# Mutations in a helical minibinder against the sigma-70 subunit

The target is the RNA polymerase subunit sigma-70 from Pseudomonadota, the protein that lets bacterial RNA polymerase recognize promoters; the chain used here may be one domain of it.

Target sequence: MTLRKAKTELTDDAHIRLQAAIPALRRYARVLTRDPSQADDLVQDCLERALTRLHQVRGQSDLRAWLFTIAHRLNVNHWRRFRRVVSWGETTPPEPLQEAGQIPHLEWQEVVHAFGRLSDDHRQIMMLVGVEGLQYGVVAEILDLPIGTVMSRLSRARAALHSLVEHEERPTLRRVK

The starting design is a minibinder of 77 residues.

Starting binder sequence: MSDEDKEKLKKAMKELADKILAALKSGGSVSKEEVKELRKEAKELAKKVKEVAPHDEEFWEFIEFALIFIYGYFDPD

Structure prediction before any mutation:
Amino acid sequence: MTLRKAKTELTDDAHIRLQAAIPALRRYARVLTRDPSQADDLVQDCLERALTRLHQVRGQSDLRAWLFTIAHRLNVNHWRRFRRVVSWGETTPPEPLQEAGQIPHLEWQEVVHAFGRLSDDHRQIMMLVGVEGLQYGVVAEILDLPIGTVMSRLSRARAALHSLVEHEERPTLRRVK
Amino acid sequence: MSDEDKEKLKKAMKELADKILAALKSGGSVSKEEVKELRKEAKELAKKVKEVAPHDEEFWEFIEFALIFIYGYFDPD
């Protein structure tokens, strides 16, 4: 019996926890990359890295923060390699808006569009805090930022989203001009 | 998954979206109790999507945006 096989058997419980965290990792990767194909690649790279390090998280109940840390660092390296492509992906043309008589479903799409216009940093912080419900200290560790920076970035992300939502509800008066 | 189950999910999604939009139109003056109710509804909907249509990206995309707005926009901490 090899040493690697024995270590794998000792980490079977962590393997189960890793699998349980994959949906959250996929959601986070989609926020980081804005592209479903690149998100899938990032998830795969992250899982490959995680499997070789699974023994380091023995006894931990929440592998999401650990996986998000790995994904964040991998994405930074991918960003350095694909800087021009990332900048291209942040330019989103406004969708044509329908005037009076809009159904609620169409208004929801305008709210979704506003979120898509947030900066990568703002979307990332709102995802970690809002969707994943992580404490500010955990988010600070994932992003390698001071906790005060996490709090100020979240405050700015909320302000940015509020502004974009208000412009989406009254965009015709502003954009025509 | 059955067509009936999908229609129930779509109806629940529309109802939640309408509540979020109404809260946005009120200028964000929603009570903490209303925000807690929205959060509960979003979590319950996410549980149903996981049970009925776990691989449907449209439903999951909606849930993610709903949670972001309920926790990010309406939570003045």

The binder lays two of its helices, the first and the third, across the target. At the center of the contact is the target's W108, which meets A17, I20 and L21 from the binder's helix 1 and F62 and F65 from its helix 3. Next to it, L24, I68 and F69 cover an apolar surface that includes target residues V111, F115, M126 and L161. At one edge, the binder's E64 lies near the target's R27, part of a basic patch with R26 and R30. At the other, the end of helix 3 and the tail after it approach R158 and H162. Both the complexes and the binding outcomes described below are computed from models, not measured in the laboratory.

Each mutant is built on the current lead, the best design so far, and compared with it.

## 1. Mutant L21M

L21 sits in the binder's helix 1, where it touches the target's E107 and W108. The mutation exchanges leucine for methionine, another apolar side chain, but a longer and more flexible one.

The mutant is expected to be a weaker binder, so the starting design remains the current lead. The model finds no reliable placement for M21 against the target. Since both side chains are apolar, the contacts offer no clear explanation for the loss.

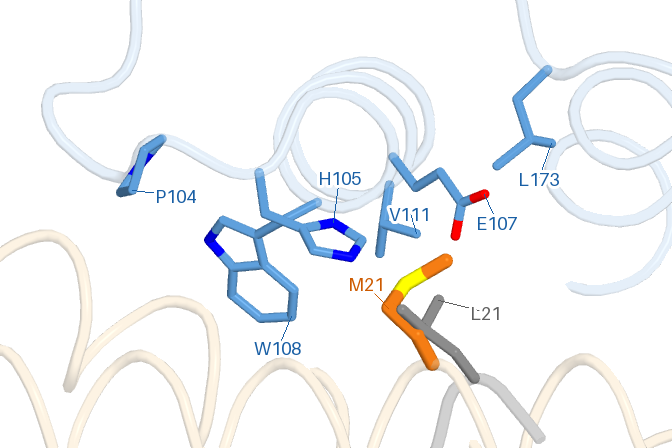
Close-up of L21M, with the old side chain in gray, the new one in orange and target residues including E107, W108 and V111 in blue. These views use one predicted model apiece and draw its polar contacts as dashes; the text counts only contacts that most of the models share.

## 2. Mutant A17L, I20N, E64V, F65V

This mutant changes both helices at once. In helix 1, A17 and I20 both lie against the target's W108, and they become leucine and asparagine. In helix 3, E64 lies near R27, while F65 covers W108, V112 and F115; both become valine.

Predicted binding is greatly reduced, and the current lead is kept. None of the new side chains has a dependable position at the interface. The mutations came together, so the loss cannot be assigned to any one of them. A likely contributor is I20N, which puts a polar group where an apolar one had faced a tryptophan.

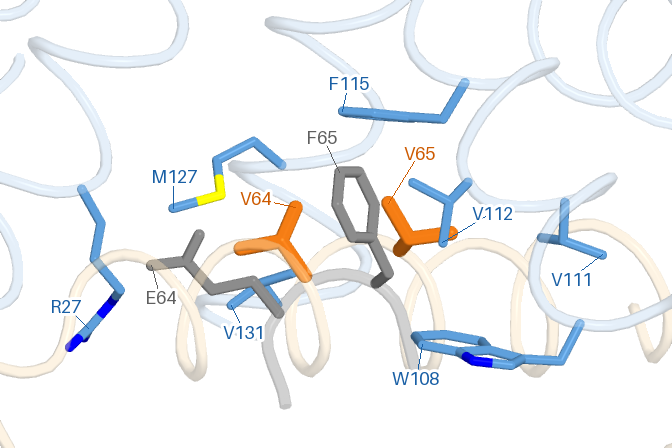
Close-up of F65V and E64V, with target residues including R27, W108, V112 and F115.

## 3. Mutant L21Q, L24I

Both mutations fall in helix 1. L21, beside the target's E107 and W108, becomes the polar glutamine. L24, which rests on V111, becomes isoleucine, an apolar side chain of the same size but branched closer to the backbone.

This pair is predicted to weaken binding, and the current lead does not change. Neither Q21 nor I24 is placed with any certainty. Glutamine's polarity probably suits the face of W108 poorly, though the share of each mutation remains unknown.

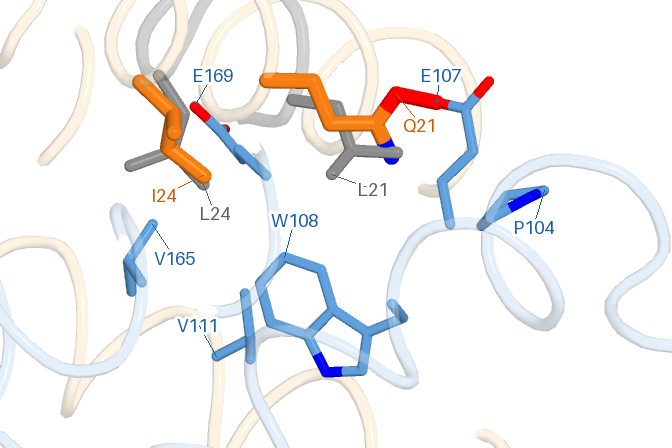
Close-up of L21Q and L24I, with target residues including E107, W108 and V111.

## 4. Mutant L21V

Here position 21 changes alone, from leucine to valine. The old side chain touches the target's E107 and W108; the new one is apolar too, but shorter.

The mutant is expected to be a much stronger binder and becomes the current lead. V21 still meets E107 and W108. Elsewhere, the binder's K14 now reaches P104, K25 forms a salt bridge with the target's E169, and F69 gains contact with V112. The shorter side chain may let the surrounding residues settle better, an inference that agrees with the poorer predictions for the longer methionine and glutamine.

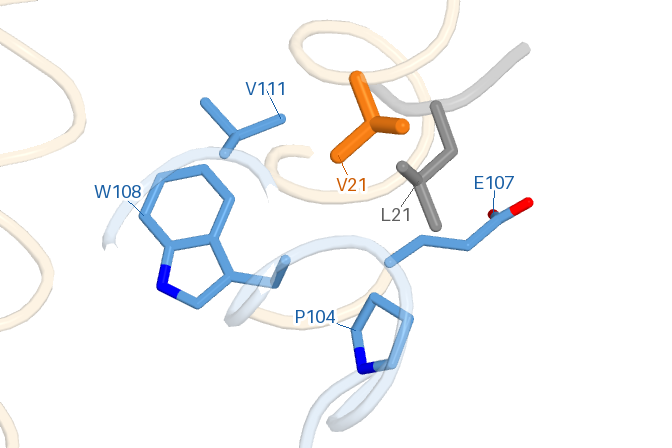
Close-up of L21V, with target residues P104, E107, W108 and V111.

## 5. Mutant A17K, E57D

A17, in helix 1, is a small residue lying against the target's W108, and it becomes lysine. E57, near the start of helix 3, forms salt bridges with the target's R26 and R27; it becomes aspartate, which keeps the negative charge on a shorter side chain.

The combination is predicted to be very harmful, so V21 is carried forward without it. The model gives no trustworthy position for either K17 or D57. A long, charged lysine in place of a small alanine beside W108 is a plausible cause, but this mutant alone cannot separate the two mutations.

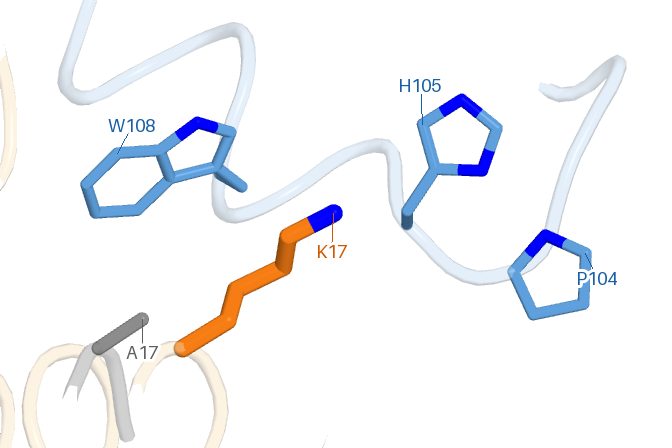
Close-up of A17K, with target residues P104, H105 and W108.

## 6. Mutant Y71N, G72V

These neighbors lie near the end of helix 3. Y71 rests on the target's G130 and becomes the smaller, polar asparagine. G72 has no side chain to offer, but its backbone hydrogen-bonds to R158; it becomes valine.

Predicted binding is essentially unchanged, and the current lead is retained. N71 still touches G130 and its side chain hydrogen-bonds to that residue's backbone, while V72 meets M126 and R158 and keeps the backbone hydrogen bond. The binder also shifts: A17 and D18 gain contacts with the target's H105, whereas K14 loses P104 and K25 loses its salt bridge with E169. These gains and losses may roughly cancel.

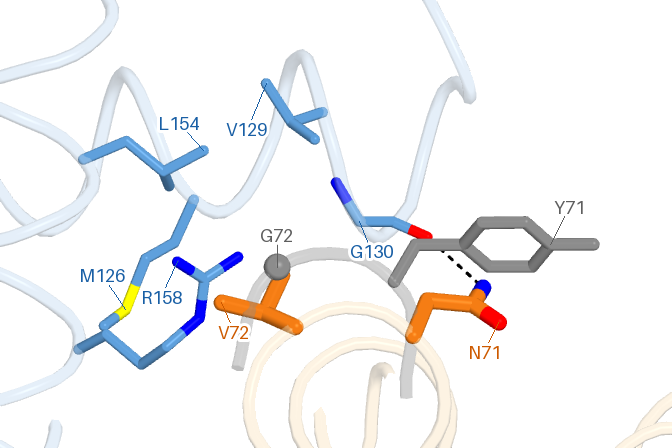
Close-up of G72V and Y71N, with target residues including M126, G130 and R158.

## 7. Mutant G72I

This mutant changes only G72, whose backbone hydrogen-bonds to the target's R158. Isoleucine adds a sizable apolar side chain.

The mutation is expected to hurt, and G72 stays in the current lead. Yet I72 touches M126, V129, G130, L154 and R158, and the backbone hydrogen bond survives. The binder shifts again, giving E64 a salt bridge with R27 but costing K25 its salt bridge with E169. The contacts do not explain the weaker prediction; they show only that more contact at this position need not help.

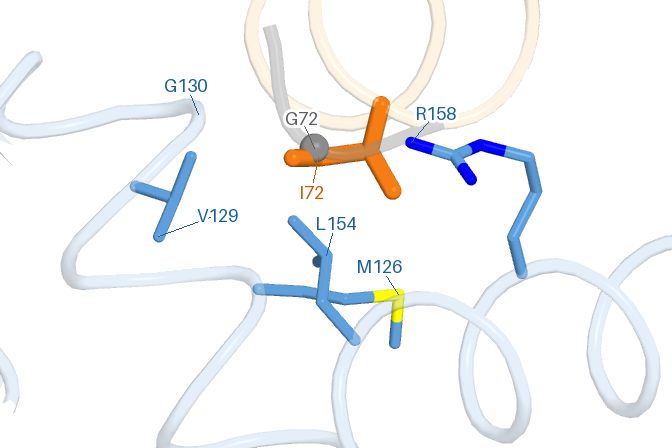
Close-up of G72I, with target residues M126, V129, G130, L154 and R158.

## 8. Mutant A17K

A17K returns, this time by itself. The alanine it replaces sits in helix 1 against the target's W108.

Lysine alone is predicted to weaken binding severely, so alanine is retained. Once more, K17 has no reliable placement. This isolates the mutation: A17K is enough to produce a large predicted loss without E57D. Its length and charge are probably a poor match for the space beside W108.

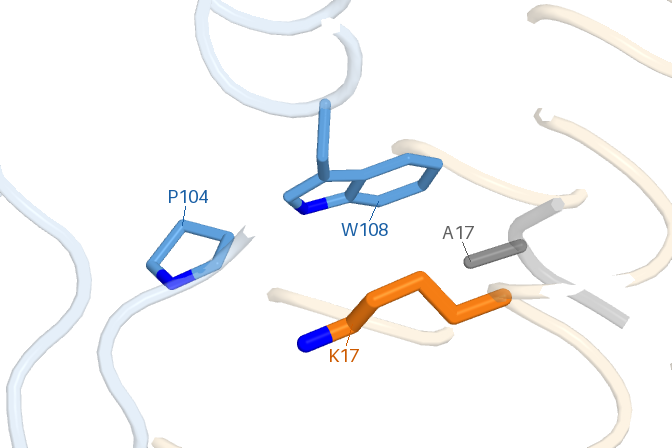
Close-up of A17K, with target residues P104 and W108.

## 9. Mutant H55F, F65I

H55 lies in the loop before helix 3 and has no steady contact with the target; it becomes phenylalanine. F65, within helix 3, covers W108, V112 and F115, and becomes isoleucine, which is smaller and not aromatic.

Together these mutations are expected to help, and both enter the current lead. F55 now rests on the target's I22, P23 and R26, while I65 keeps the same partners as the phenylalanine before it. The binder shifts, with K25 moving from E169 to E107 and L24 losing V111. The new apolar contact made by F55 is a likely source of the gain, but the two mutations are not tested apart.

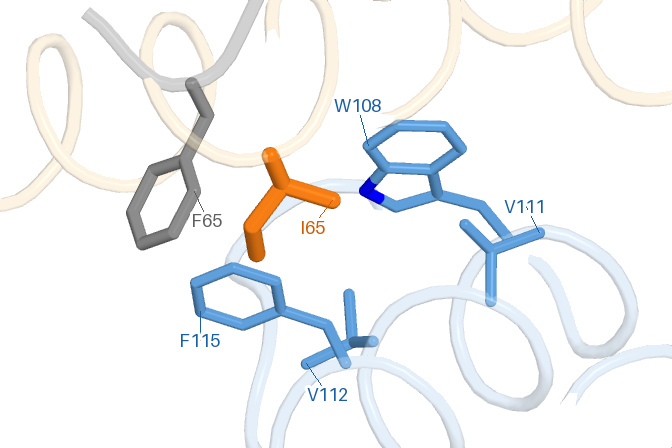
Close-up of F65I, with target residues W108, V111, V112 and F115.

## 10. Mutant I68V

I68 lies in helix 3 and touches the target's F115, M126 and V131. Valine is slightly shorter and equally apolar.

The mutation is predicted to be harmless but brings no improvement, so the current lead keeps isoleucine. V68 holds on to F115 and M126 and gives up V131. Its apolar character, which is unchanged, probably matters more here than the small difference in size.

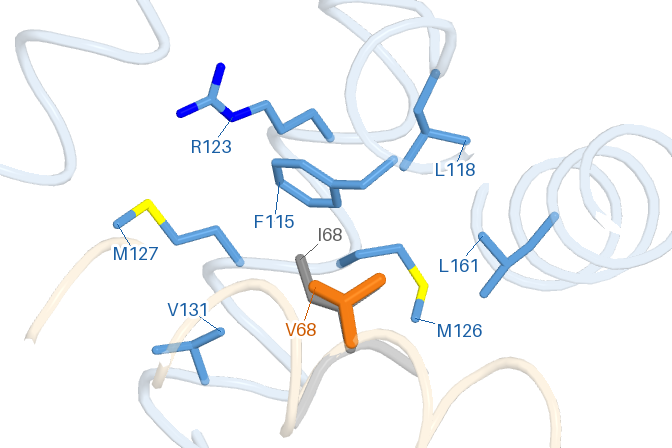
Close-up of I68V, with target residues including F115, M126 and V131.

## 11. Mutant W60R, G72Q

W60, in helix 3, lies against the target's R27 and becomes arginine. G72, farther along the same helix, only grazes M126, R158, L161 and H162, and becomes glutamine.

This mutant is expected to be a far weaker binder, and neither mutation is carried forward. R60 ends up close to the target's R30, like charge against like charge, which is the probable source of trouble. Nearby, F55 loses P23 and R26, and E57 loses its salt bridge with R26. Q72 does gain a hydrogen bond to R158 and contacts with M126 and G130, but any benefit is outweighed in the prediction.

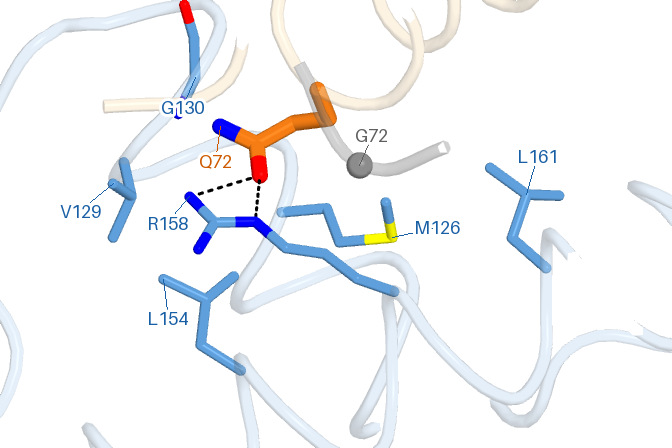
Close-up of G72Q, with target residues including M126, G130 and R158.

## 12. Mutant F55M, E57D, I65V, Y71D

Four mutations arrive together. F55, in the loop, touches the target's I22, P23 and R26 and becomes methionine. E57 forms salt bridges with R26 and R30 and becomes aspartate. I65 covers W108, V112 and F115 and becomes valine. Y71 touches M126, V129, G130, L154 and R158, hydrogen-bonds to R158, and becomes aspartate.

Predicted binding is reduced, and the current lead stands. M55 keeps only P23, D57 keeps its salt bridge with R26 but not R30, and V65 retains all its partners. D71 has only a backbone hydrogen bond to R158. Losing the large aromatic side chains at 55 and 71 may account for much of the drop, although the mutations cannot be ranked.

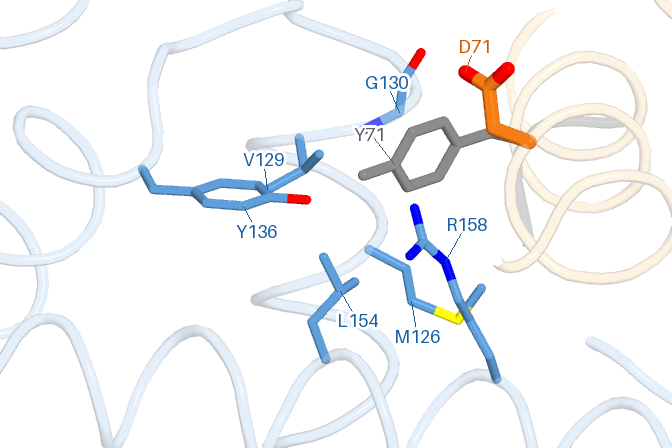
Close-up of Y71D, with target residues including M126, G130, L154 and R158.

## 13. Mutant I20L, E57D, E61D, P76I

I20, in helix 1, lies against the target's W108 and becomes leucine. In helix 3, E57 has salt bridges with R26 and R30, while E61 has no steady partner; both become aspartate. P76, in the tail, only brushes R158 and becomes isoleucine.

The set is predicted to strengthen binding, and all of it enters the current lead. L20 keeps W108, D57 keeps both salt bridges, and D61 gains one with R30. I76 still has only marginal contact with R158, but its neighbor D75 now forms a salt bridge there. The added charge pairing with the target's arginines is a reasonable explanation, though no single mutation can claim the gain.

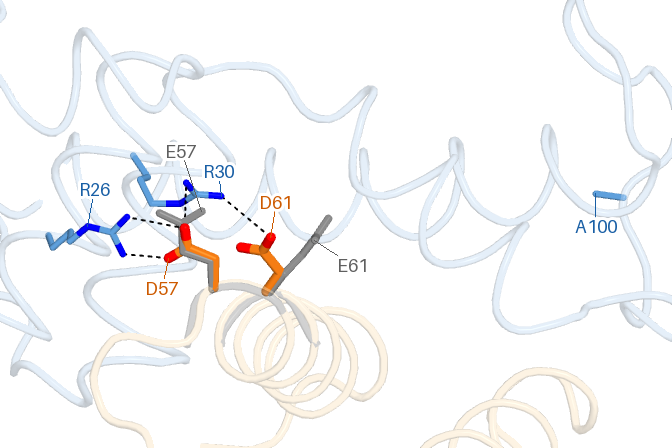
Close-up of E57D and E61D, with target residues R26, R30 and A100.

## 14. Mutant L20V, L67W, G72I, D75G

L20 lies against the target's W108 and becomes valine. L67, in helix 3, touches V131 and becomes the much larger tryptophan. G72, which has only slight contact around R158, becomes isoleucine. D75, in the tail, forms a salt bridge with R158 and becomes glycine.

The mutant is expected to be a weaker binder, leaving the current lead in place. V20 and W67 keep their partners, and I72 gains M126, G130 and R158. G75, however, has no charge to offer, and the salt bridge disappears. That loss may contribute, but the effects of the four mutations remain entangled.

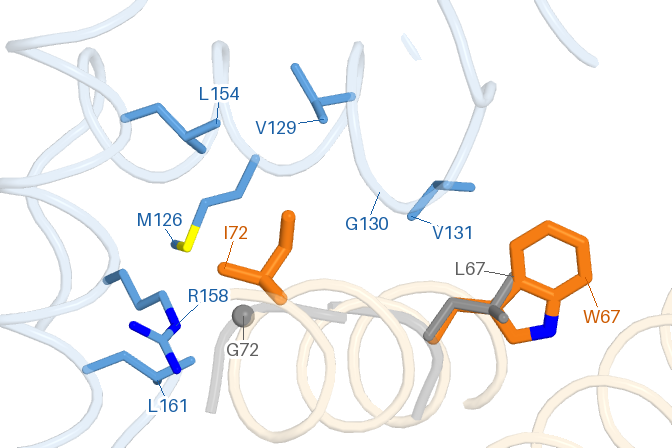
Close-up of G72I and L67W, with target residues including M126, G130, V131 and R158.

## 15. Mutant L24Y, P54L

L24, in helix 1, touches the target's L106 and V111; tyrosine is larger, aromatic and partly polar. P54, in the loop before helix 3, rests on P23 and becomes leucine.

Together they are predicted to be harmful, and the current lead is unaltered. Y24 leaves L106 and V111 and touches V165 instead, whereas L54 still meets P23. F69 also loses F115 and L161, and F55 loses its backbone hydrogen bond to R26. Tyrosine is probably too large to take leucine's place, but P54L has not been tested separately.

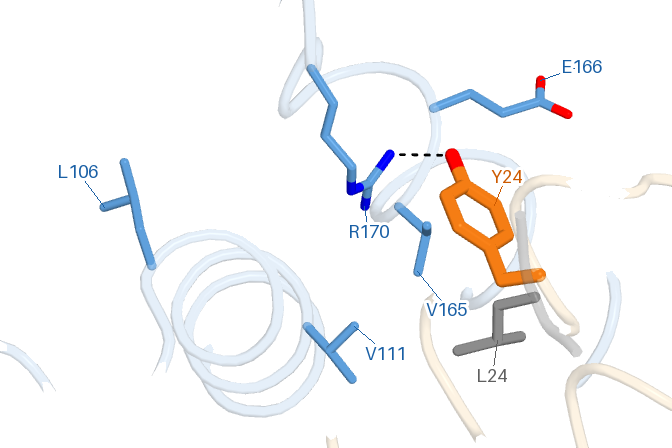
Close-up of L24Y, with target residues including L106, V111 and V165.

## 16. Mutant I76F

I76 sits in the binder's tail and makes only slight contact with the target's R158. Phenylalanine would offer a larger, aromatic surface.

The change leaves predicted binding about where it was, and isoleucine is kept. F76 has no steady contact with the target. A side chain at the margin of the interface probably has little influence, whatever its size.

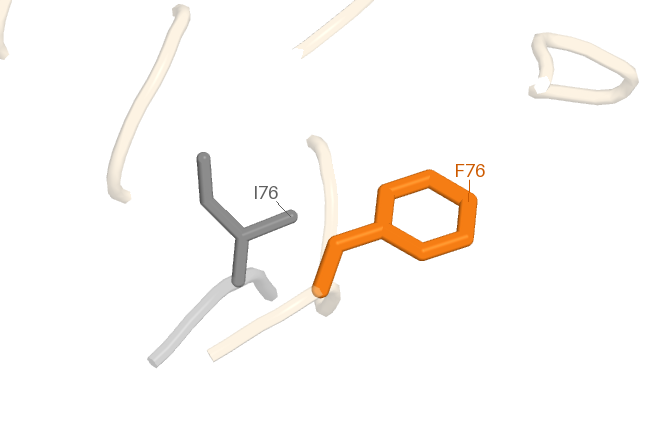
Close-up of I76F, with no target residue close enough to be drawn.

## 17. Mutant G27R, G72F

G27 lies in the loop after helix 1, without steady contact, and becomes arginine. G72, near the end of helix 3, makes only slight contact around the target's R158 and becomes phenylalanine.

The pair is predicted to make little difference, so the current lead keeps both glycines. R27 of the binder still finds no steady partner. F72 reaches M126, V129, G130 and L154, and its backbone hydrogen-bonds to R158. Even this broad apolar contact brings no predicted gain, and the contacts do not show why.

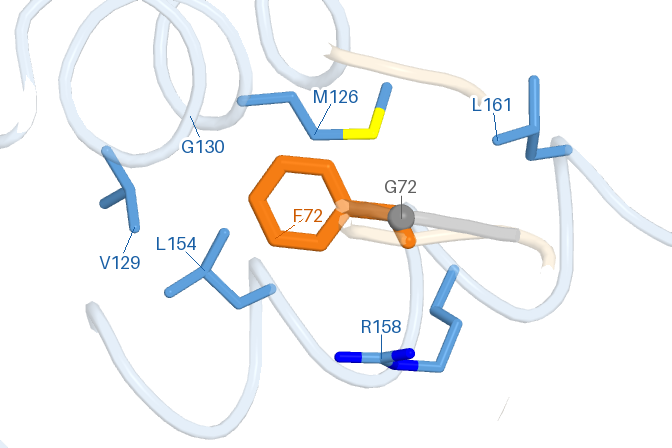
Close-up of G72F, with target residues including M126, V129, G130 and L154.

## The best design

The best design overall is the lead established by the I20L, E57D, E61D, P76I mutant, which also carries L21V, H55F and F65I. It is predicted to bind far more strongly than the starting design, and its modeled interface is confident.

Final binder sequence: MSDEDKEKLKKAMKELADKLVAALKSGGSVSKEEVKELRKEAKELAKKVKEVAPFDDEFWDFIEIALIFIYGYFDID

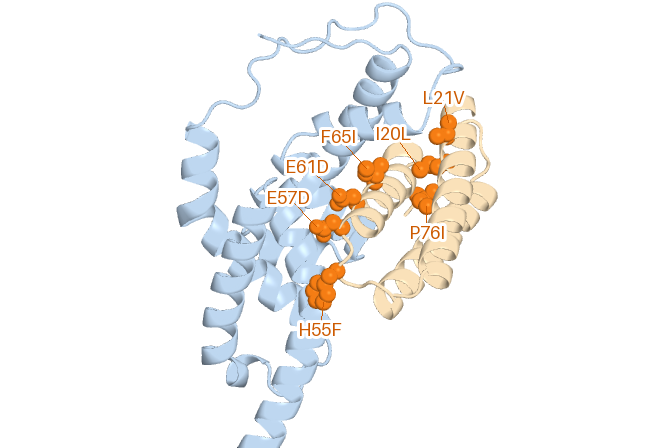
The whole final complex, with the target in pale blue, the binder in pale orange and the side chains that differ from the start as orange spheres.

## What this target wants from a binder

The predictions favor a closely fitted apolar center around the target's W108. On helix 1, position 17 should stay small: alanine is favored, and lysine alone brings a large predicted loss. Position 21 favors valine over the longer leucine, methionine or glutamine, although glutamine was tried only alongside L24I. Leucine suits position 20, and leucine is also the best choice seen at 24, but the evidence at both comes from combined mutations.

On helix 3, positions 65, 68 and 69 supply apolar side chains to the surface formed by W108, V111, V112, F115, M126 and L161. Isoleucine serves well at 65, and 68 tolerates valine. Before that helix, an aromatic residue at 55 can cover I22 and P23, a contact that arrived with one of the improvements.

The target's basic patch, R26, R27 and R30, calls for acidic side chains at binder positions 57 and 61. Aspartate at both belongs to the best design, but E57D also appears in weaker mutants, so it is no guarantee by itself. Placing positive charge here looks unwise, as the W60R combination suggests. Near R158, an aspartate at 75 offers a useful salt bridge.

Glycine remains the safest choice at 72. Larger side chains there gain contacts, yet none improves the prediction, and isoleucine alone weakens it. The broader lesson is that more contact is not the same as better predicted binding: the predictions favor side chains that match their surroundings in size and charge without disturbing the rest of the interface.